Mutational analysis of a minibinder against pyridoxamine 5'-phosphate oxidase

The starting design is a 73-residue minibinder that rests its second and third helices against pyridoxamine 5'-phosphate oxidase from Dactylosporangium. All structures and binding effects described here are computed rather than measured.

Target sequence: MFEGMATWGDFATADAALAAAIRTLLHQYGPGLAYLATIRPDGGPRLHPVSPVLTSTGLYCFVLPSPKRQDLDRDGRYALHSYPAEDNDDEAYLAGRALPVTDPSTLTHLTLLTRAAQGVDWKAYELTIDVAMHVHHDTPTTSTTTVWKPHARPAPRPRENGPCTKAVDSVQ

Starting design: NPLSEDEMIEKVIEMVREAKEAVKENPDDDDYSKADIVEDLIVFVKKFLAKNFPGLPDSVVYDIIDMILSFLR

Predicted complex (target, then binder):
């Protein structure tokens, strides 16, 4: 159950330009590629390359039976960082919760799109968005960081926070 | 020097053989499993294909990945 958690779709609706930049960085090698961080049983970090799957509405990953899958089933907190490319120093970062995908029509769509579940014990997780960040390198020594977070509205006029609150409300 | 499709397939098969040997030689543990080796192989294959065969449709890449996974059954 999503308790006010934003989806990729909520994020992309709230800030289409930022979502497009992050989408590009997740697909620098064609199909999705990124590093996934999970939480080990002792509370320490685990980091592993994964293949995120991005639709217009959701960000997902498929995970084999493995320690990182056990991590997500125990504690769904995740972080995701773009996989670096030789010719692009820009970075994408996402964090939130990994929730098992249980909706049959969603599972069917993802399976047809990726074949990731064919003949193998994959488990699909939706990655919700608590923060999305993009670092664009303007020059070799300067960069611009853009951050989005879901955030409650209506903010009266004075808030200087990012454009994140609309995405949270749309989930409800 | 772009690789031919046959050379691509041969290199992918070689990577799979190396990964199967690594799976055989490495017992599962709480920090790193045979499944993690498989996922690492998928990463290496994606990078190899992107570098040597830019413009492959995503569907072809997924078909190659499915072939890799079939060797692990």
């Amino acid at each position: 159950m999503f308790e006010g958690m934003a989806t990729w779709g909520d994020f992309a609706t709230a800030d289409a330009a930022l979502a497009a930049a992050i989408r590009t960085l997740l697909h620098q090698y064609g199909p999705g590629l990124a590093y996934l961080a999970t939480i080990r049983p002792d509370g320490g970090p685990r980091l592993h390359p994964v293949s995120p799957v991005l639709t217009s509405t959701g960000l997902y990953c498929f995970v084999l039976p493995s320690p990182k899958r056990q991590d997500l089933d125990r504690d769904g907190r995740y972080a995701l960082h773009s996989y670096p490319a030789e010719d692009n120093d820009d970075e994408a970062y996402l964090a939130g919760r990994a929730l098992p995908v249980t909706d049959p029509s969603t599972l069917t769509h993802l399976t047809l799109l990726t074949r990731a579940a064919q003949g193998v014990d994959w488990k699909a997780y939706e990655l919700t968005i608590d923060v999305a960040m993009h670092v664009h390198h303007d020059t070799p020594t300067t960069s611009t960081t853009t951050v989005w977070k879901p955030h409650a509205r209506p903010a009266p006029r004075p808030r200087e926070n990012g454009p994140c609150t609309k995405a949270v409300d749309s989930v409800q | 020097n772009p690789l031919s499709e046959d050379e691509m397939i041969e290199k992918v098969i070689e990577m799979v053989r190396e990964a199967k040997e690594a799976v055989k030689e490495n017992p599962d543990d709480d920090d790193y499993s045979k499944a993690d080796i498989v996922e690492d192989l998928i990463v290496f294959v994606k990078k190899f294909l992107a570098k040597n065969f830019p413009g492959l449709p995503d569907s072809v890449v997924y078909d190659i990945i499915d072939m890799i996974l079939s060797f692990l059954r």

In the binder's helix 2, Asp36 and Glu39 form salt bridges with target Lys68, while Val43 and Lys47 lie on a patch formed by target Tyr29, Leu33, Pro49 and Tyr83. The preceding loop offers Asp31 to target Arg40 and Arg46, and helix 3 meets target Pro31, Arg115 and Trp122. Each variant mutates the best binder so far, called the incumbent.

1. Ser33Ile replaces a loop serine that only grazes target Pro65, Ser66 and Pro67. When modelled, it appears to impair binding, and the starting design stays. The variant cannot be placed reliably, so contacts offer no explanation, although a branched side chain may suit this loop poorly.

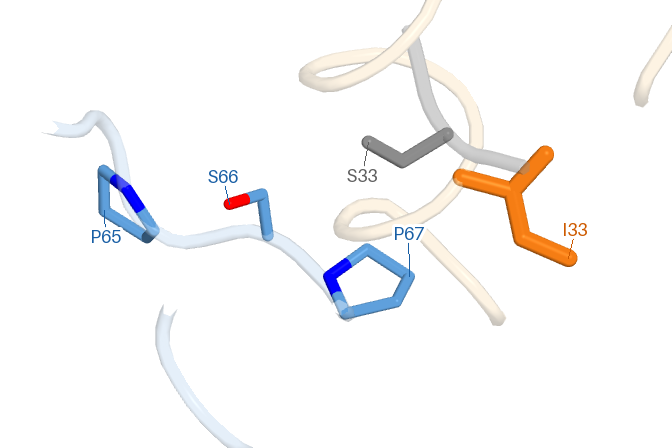
Ser33Ile near target Pro65, Ser66 and Pro67, with the old side chain gray, the new one orange and target residues blue. These views use one predicted model apiece and draw its polar contacts as dashes; the text follows the consensus of the predictions, so the two can differ.

2. Asp36Tyr + Asp66Gln alters two aspartates: Asp36 lies against target His48 and pairs with Lys68, while Asp66, in helix 3, skims target Arg115. The predicted affinity trails far behind that of the incumbent, and no dependable binding mode emerges. Loss of the salt bridge is a plausible cause, but this variant cannot separate the two mutations.

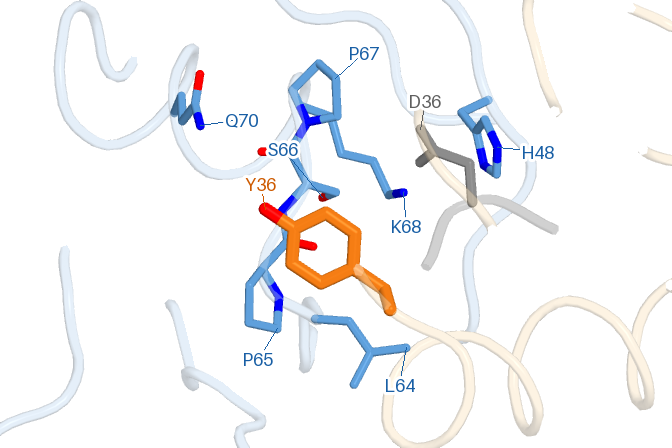
Asp36Tyr, overlaid on the earlier design's pose, with target His48, Pro67 and Lys68.

3. Asp36Trp + Arg73Pro removes the same partner of target His48 and Lys68, along with the terminal arginine that hydrogen-bonds to the backbone of target Gln118. Modelled with the target, this variant is seemingly a much weaker binder. Its placement is uncertain. An indole cannot supply the lost charge, nor proline the arginine's hydrogen-bond donors, so either could contribute.

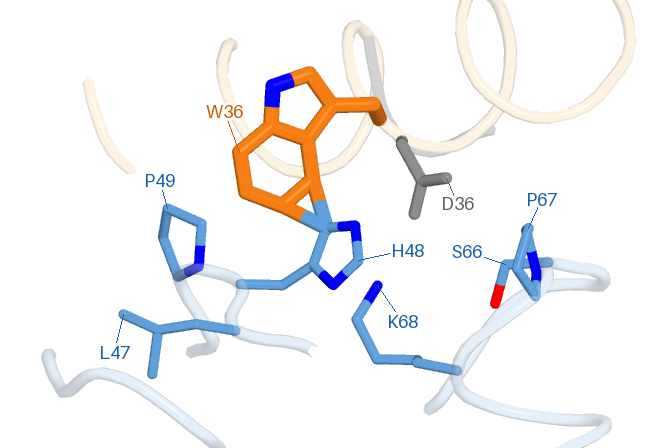
Asp36Trp with target His48, Pro49 and Lys68.

4. Glu39Tyr replaces a helix 2 glutamate that rests on target Leu64, hydrogen-bonds to its backbone and pairs with target Lys68. In the model it appears to impair binding severely, leaving no well-defined complex. A carboxylate can accept a hydrogen bond and balance a lysine at once, a double role that tyrosine probably cannot fill.

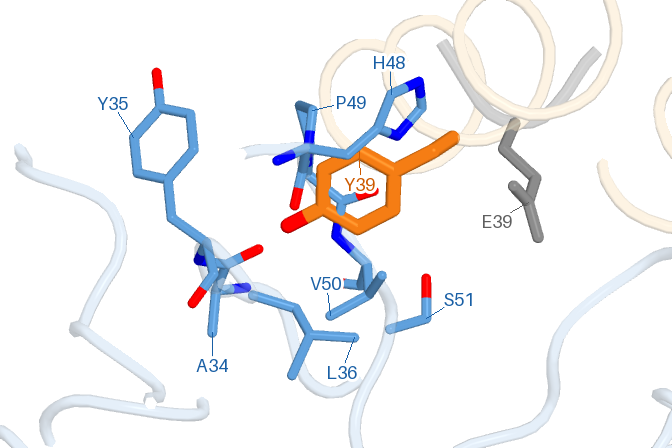
Glu39Tyr, overlaid on the earlier design's pose, with target His48, Pro49 and Val50.

5. Asp36Trp + Asp58Ile exchanges the aspartate at target His48 and Lys68, and a helix 3 aspartate touching target Pro31, for hydrophobic residues. The computed affinity falls far below that of the incumbent, still the starting design. No reliable arrangement is found. Both tryptophan variants fare badly, which casts suspicion on Asp36Trp without isolating it.

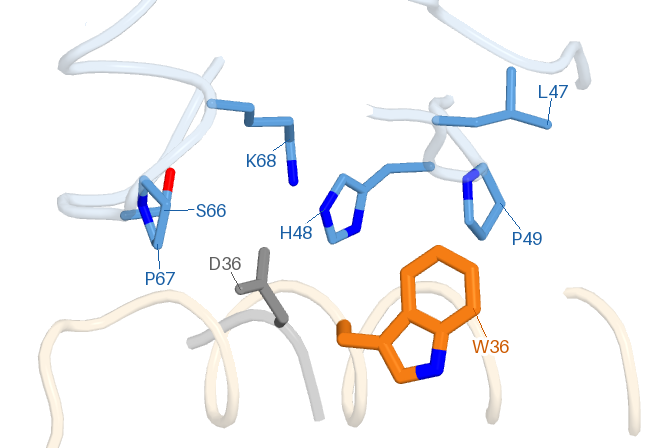
Asp36Trp beside target His48, Ser66, Pro67 and Lys68.

6. Val43Phe enlarges a helix 2 residue seated on target Leu33, Pro49 and Tyr83. The modelled variant is seemingly a stronger binder and becomes the incumbent. Phe43 keeps those neighbours and also reaches target Val50, suggesting that the ring fills this hydrophobic patch more completely. Binder Asp40, Ala50 and Lys51 gain contacts with target Pro49, Pro31 and Glu86, respectively. Meanwhile, binder Asp58 and Val61 leave target Pro31, and Lys46 loses its hydrogen bond to the backbone of target Gly32.

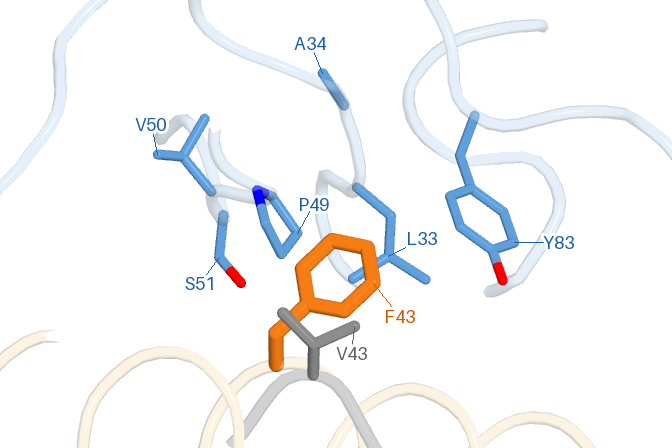
Val43Phe with target Leu33, Pro49, Val50 and Tyr83.

7. Glu39Ala truncates the glutamate, which now touches target Val63, Leu64 and Trp122 while keeping its bonds to the Leu64 backbone and Lys68. The mutation is predicted to impair binding greatly, and no trustworthy pose results. Since small alanine and large tyrosine both fare poorly, the missing carboxylate is a likelier cause than crowding.

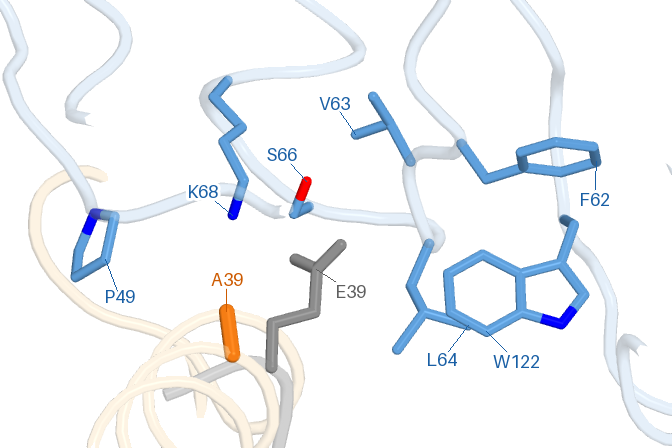
Glu39Ala with target Val63, Leu64, Lys68 and Trp122.

8. Glu39Asp + Ile42Val shortens both the glutamate linking target Leu64 and Lys68 and a helix 2 isoleucine lying against target Trp122. The expected affinity trails the incumbent's by a wide margin, with the binding geometry unresolved. Aspartate keeps the charge, so reach may also matter at position 39, although Ile42Val could share the responsibility.

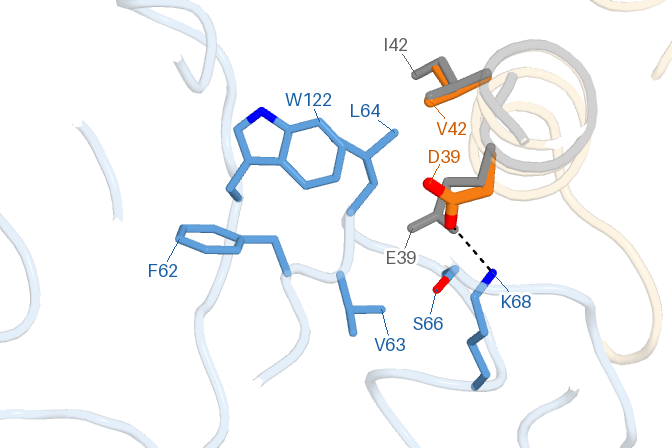
Glu39Asp + Ile42Val with target Leu64, Lys68 and Trp122.

9. Asp36Trp + Asp66Ser replaces the aspartate at target His48 and Lys68 and another that now forms a salt bridge with target Arg115. The variant is seemingly a far weaker binder in the model and has no convincing pose. Removing two acids that face basic residues is probably costly, though their shares are unknown.

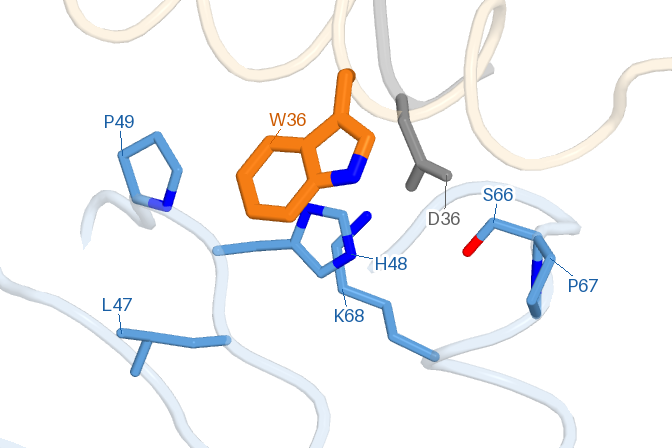
Asp36Trp, overlaid on the earlier design's pose, with target His48, Pro49 and Lys68.

10. Asp36Tyr, this time alone, changes the residue that meets target His48 and Lys68. As modelled, it appears to impair binding sharply, and the binder cannot be positioned with confidence. Tyrosine here is therefore enough for a large predicted loss, whether through added bulk or lost charge.

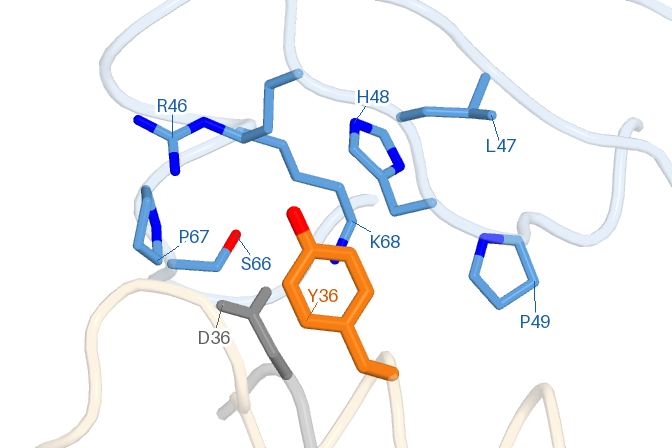
Asp36Tyr with target Arg46, His48 and Lys68.

11. Asp36Asn swaps the carboxylate beside target His48 and Lys68 for a neutral amide of nearly the same size. Its predicted affinity lies far below the incumbent's, again without a reliable complex. Bulk can hardly explain this result, which points to the negative charge facing target Lys68 as the important feature.

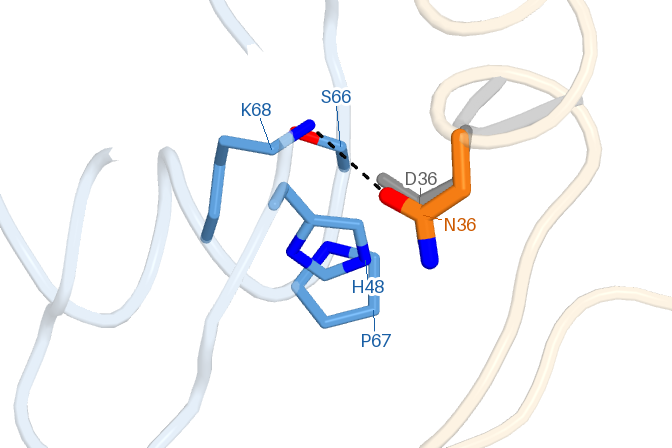
Asp36Asn with target His48, Ser66, Pro67 and Lys68.

12. Lys47His + Ser59Asp changes a helix 2 lysine lying across target Tyr29, Leu33 and Tyr83, and a helix 3 serine just within reach of target Arg115. The modelled variant is seemingly a stronger binder, and both mutations are carried forward. His47 retains the lysine's neighbours, and Asp59 forms a salt bridge with target Arg115. Either the new charge pair or a ring among the tyrosines could account for the gain. It comes although binder Asp30, Val38 and Ile42 lose their respective contacts with target Arg46, Leu64 and Trp122.

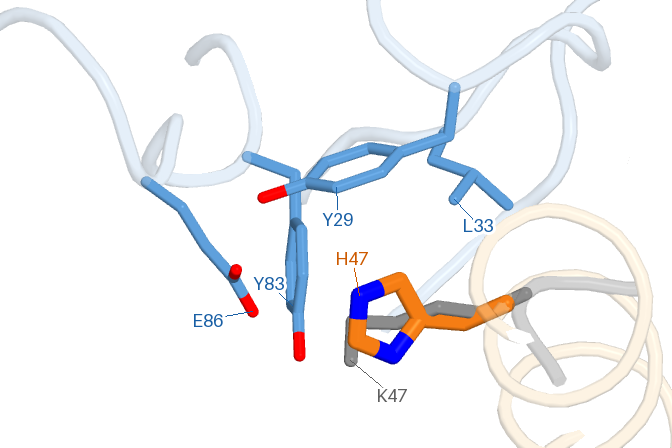
Lys47His with target Tyr29, Leu33, Tyr83 and Glu86.

13. Asp66Asn neutralises a helix 3 residue that, in this incumbent, only brushes target Ala117. In the model it appears to impair binding, so Asp66 stays. Asn66 sits more closely against target Ala117 and the contacts lost in the preceding step return, but binder Asp31 loses its salt bridge to target Arg46. That loss, or reduced negative charge near target Arg115, may outweigh the added packing.

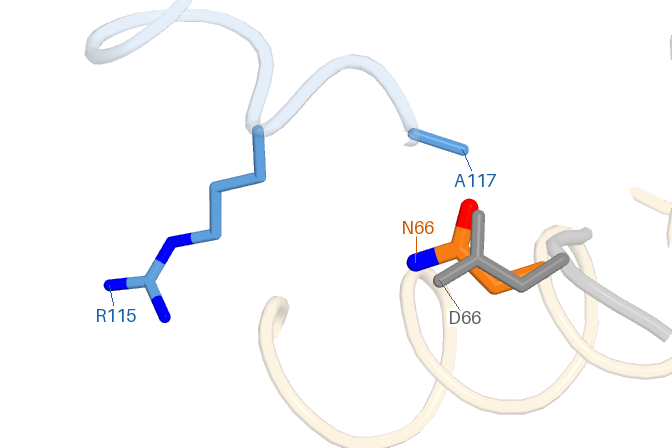
Asp66Asn with target Arg115 and Ala117.

14. Asp36Glu + Phe43Tyr lengthens the acid at target His48 and Lys68 and adds a hydroxyl to the ring contacting target Leu33, Pro49, Val50 and Tyr83. The computed affinity falls far short of the incumbent's, and the pose is undetermined. The longer acid may misplace its charge, or the hydroxyl may be awkward to bury; neither is tested alone.

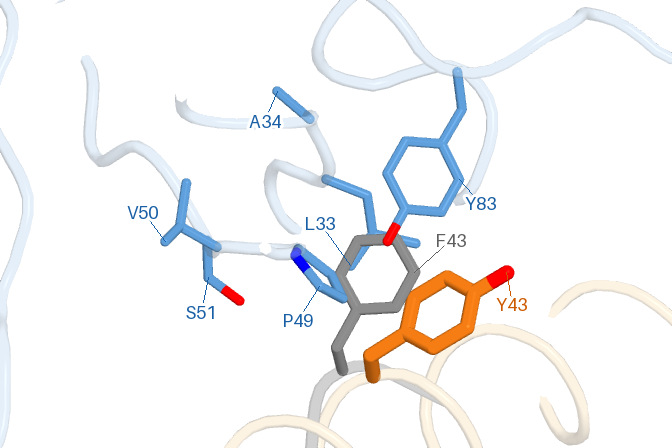
Phe43Tyr with target Leu33, Pro49, Val50 and Tyr83.

15. Asp31Ala removes a loop aspartate that pairs with target Arg40 and Arg46 and hydrogen-bonds to the latter through its own backbone. The modelled variant is seemingly a weaker binder and is set aside. Ala31 makes no lasting contact. Binder Asp30 takes over the bonds to target Arg46, and Val38 regains target Leu64, which apparently does not make up for an acid engaging both arginines.

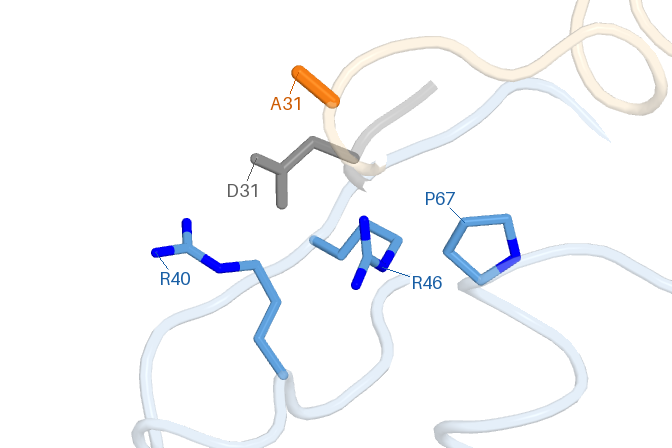
Asp31Ala with target Arg40, Arg46 and Pro67.

16. Pro27Lys + His47Leu replaces a loop proline with no persistent target contact and the histidine resting on target Tyr29, Leu33 and Tyr83. When modelled, the pair appears to enhance binding, and both mutations are kept. Leu47 covers the same patch, while Lys27 also finds no stable partner. Binder Ile42 regains target Trp122 and Lys51 reaches target Tyr29, as Leu69 leaves target Val120. Leucine plausibly suits this largely nonpolar surface better, but an indirect effect of Lys27 cannot be excluded.

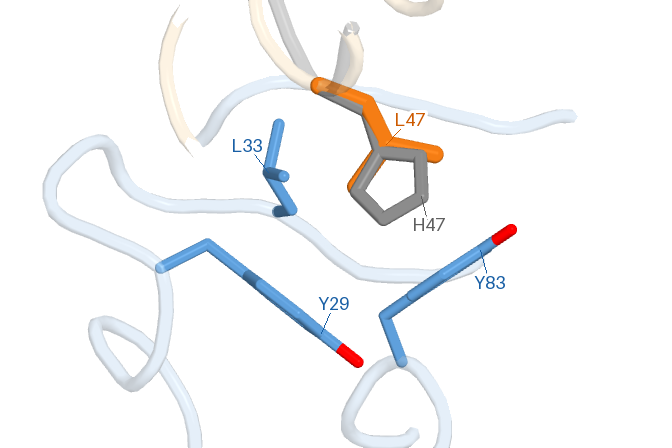
His47Leu with target Tyr29, Leu33 and Tyr83.

17. Arg73Leu replaces the terminal arginine, which now leans on target Val120. The predicted affinity exceeds that of the incumbent, and the mutation is retained. Leu73 lies against target Leu64 instead. It may extend the hydrophobic packing around that residue, and shedding a positive charge could also help against a site rich in basic residues.

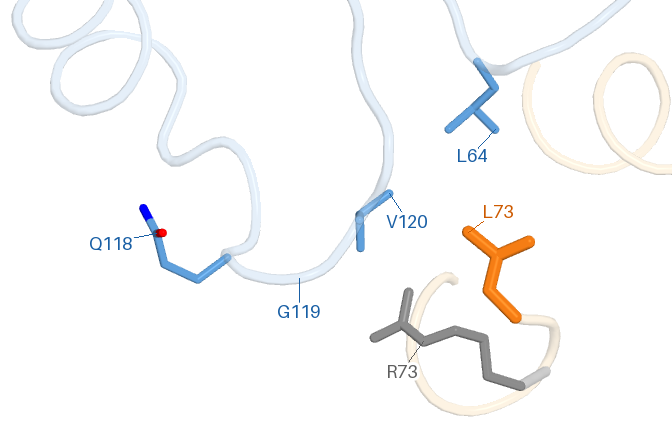
Arg73Leu with target Leu64, Gln118 and Val120.

18. Ala35Gly deletes a helix 2 methyl group that touches target Leu64. The modelled variant is seemingly little different as a binder, and the incumbent stands. Gly35 makes only glancing contact with target Leu64 and Pro65, suggesting that the methyl contributes little.

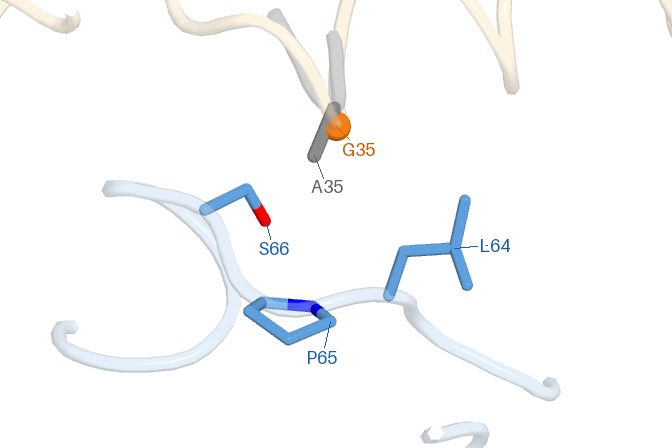
Ala35Gly with target Leu64, Pro65 and Ser66.

The best design overall is variant 17, which carries Pro27Lys + Val43Phe + Lys47Leu + Ser59Asp + Arg73Leu relative to the start. It is predicted to bind far better than the starting design, and its interface is modelled with confidence.

Final design: NPLSEDEMIEKVIEMVREAKEAVKENKDDDDYSKADIVEDLIFFVKLFLAKNFPGLPDDVVYDIIDMILSFLL

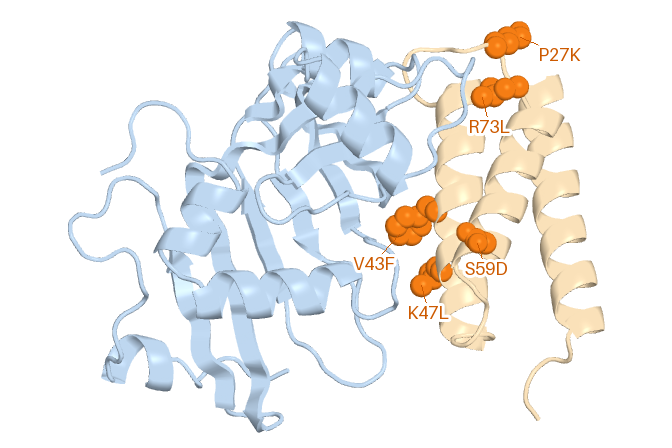
The whole final complex, with the target pale blue, the binder pale orange and the side chains that differ from the start as orange spheres.

The predictions favour, above all, a binder that presents Asp36 and Glu39 to target Lys68, with Glu39 also reaching the backbone of target Leu64. Every variant altering either is predicted to be much weaker. This includes the swaps between aspartate and glutamate, though those come only with a second mutation. Flanking acids are favoured too: Asp31 near target Arg40 and Arg46, and Asp66, which joins Asp59 and Asp63 around target Arg115 in the final model.

At the nonpolar surfaces, the predictions favour phenylalanine at binder position 43, against target Leu33, Pro49, Val50 and Tyr83, and leucine at 73, against target Leu64. Leucine at 47 and aspartate at 59 fit the same pattern of matched chemistry, although each is supported only as part of a pair. Position 35 accepts alanine or glycine. The changes to avoid are aromatic or other neutral residues at 36 and 39, loss of the acids at 31 and 66, and isoleucine at loop position 33.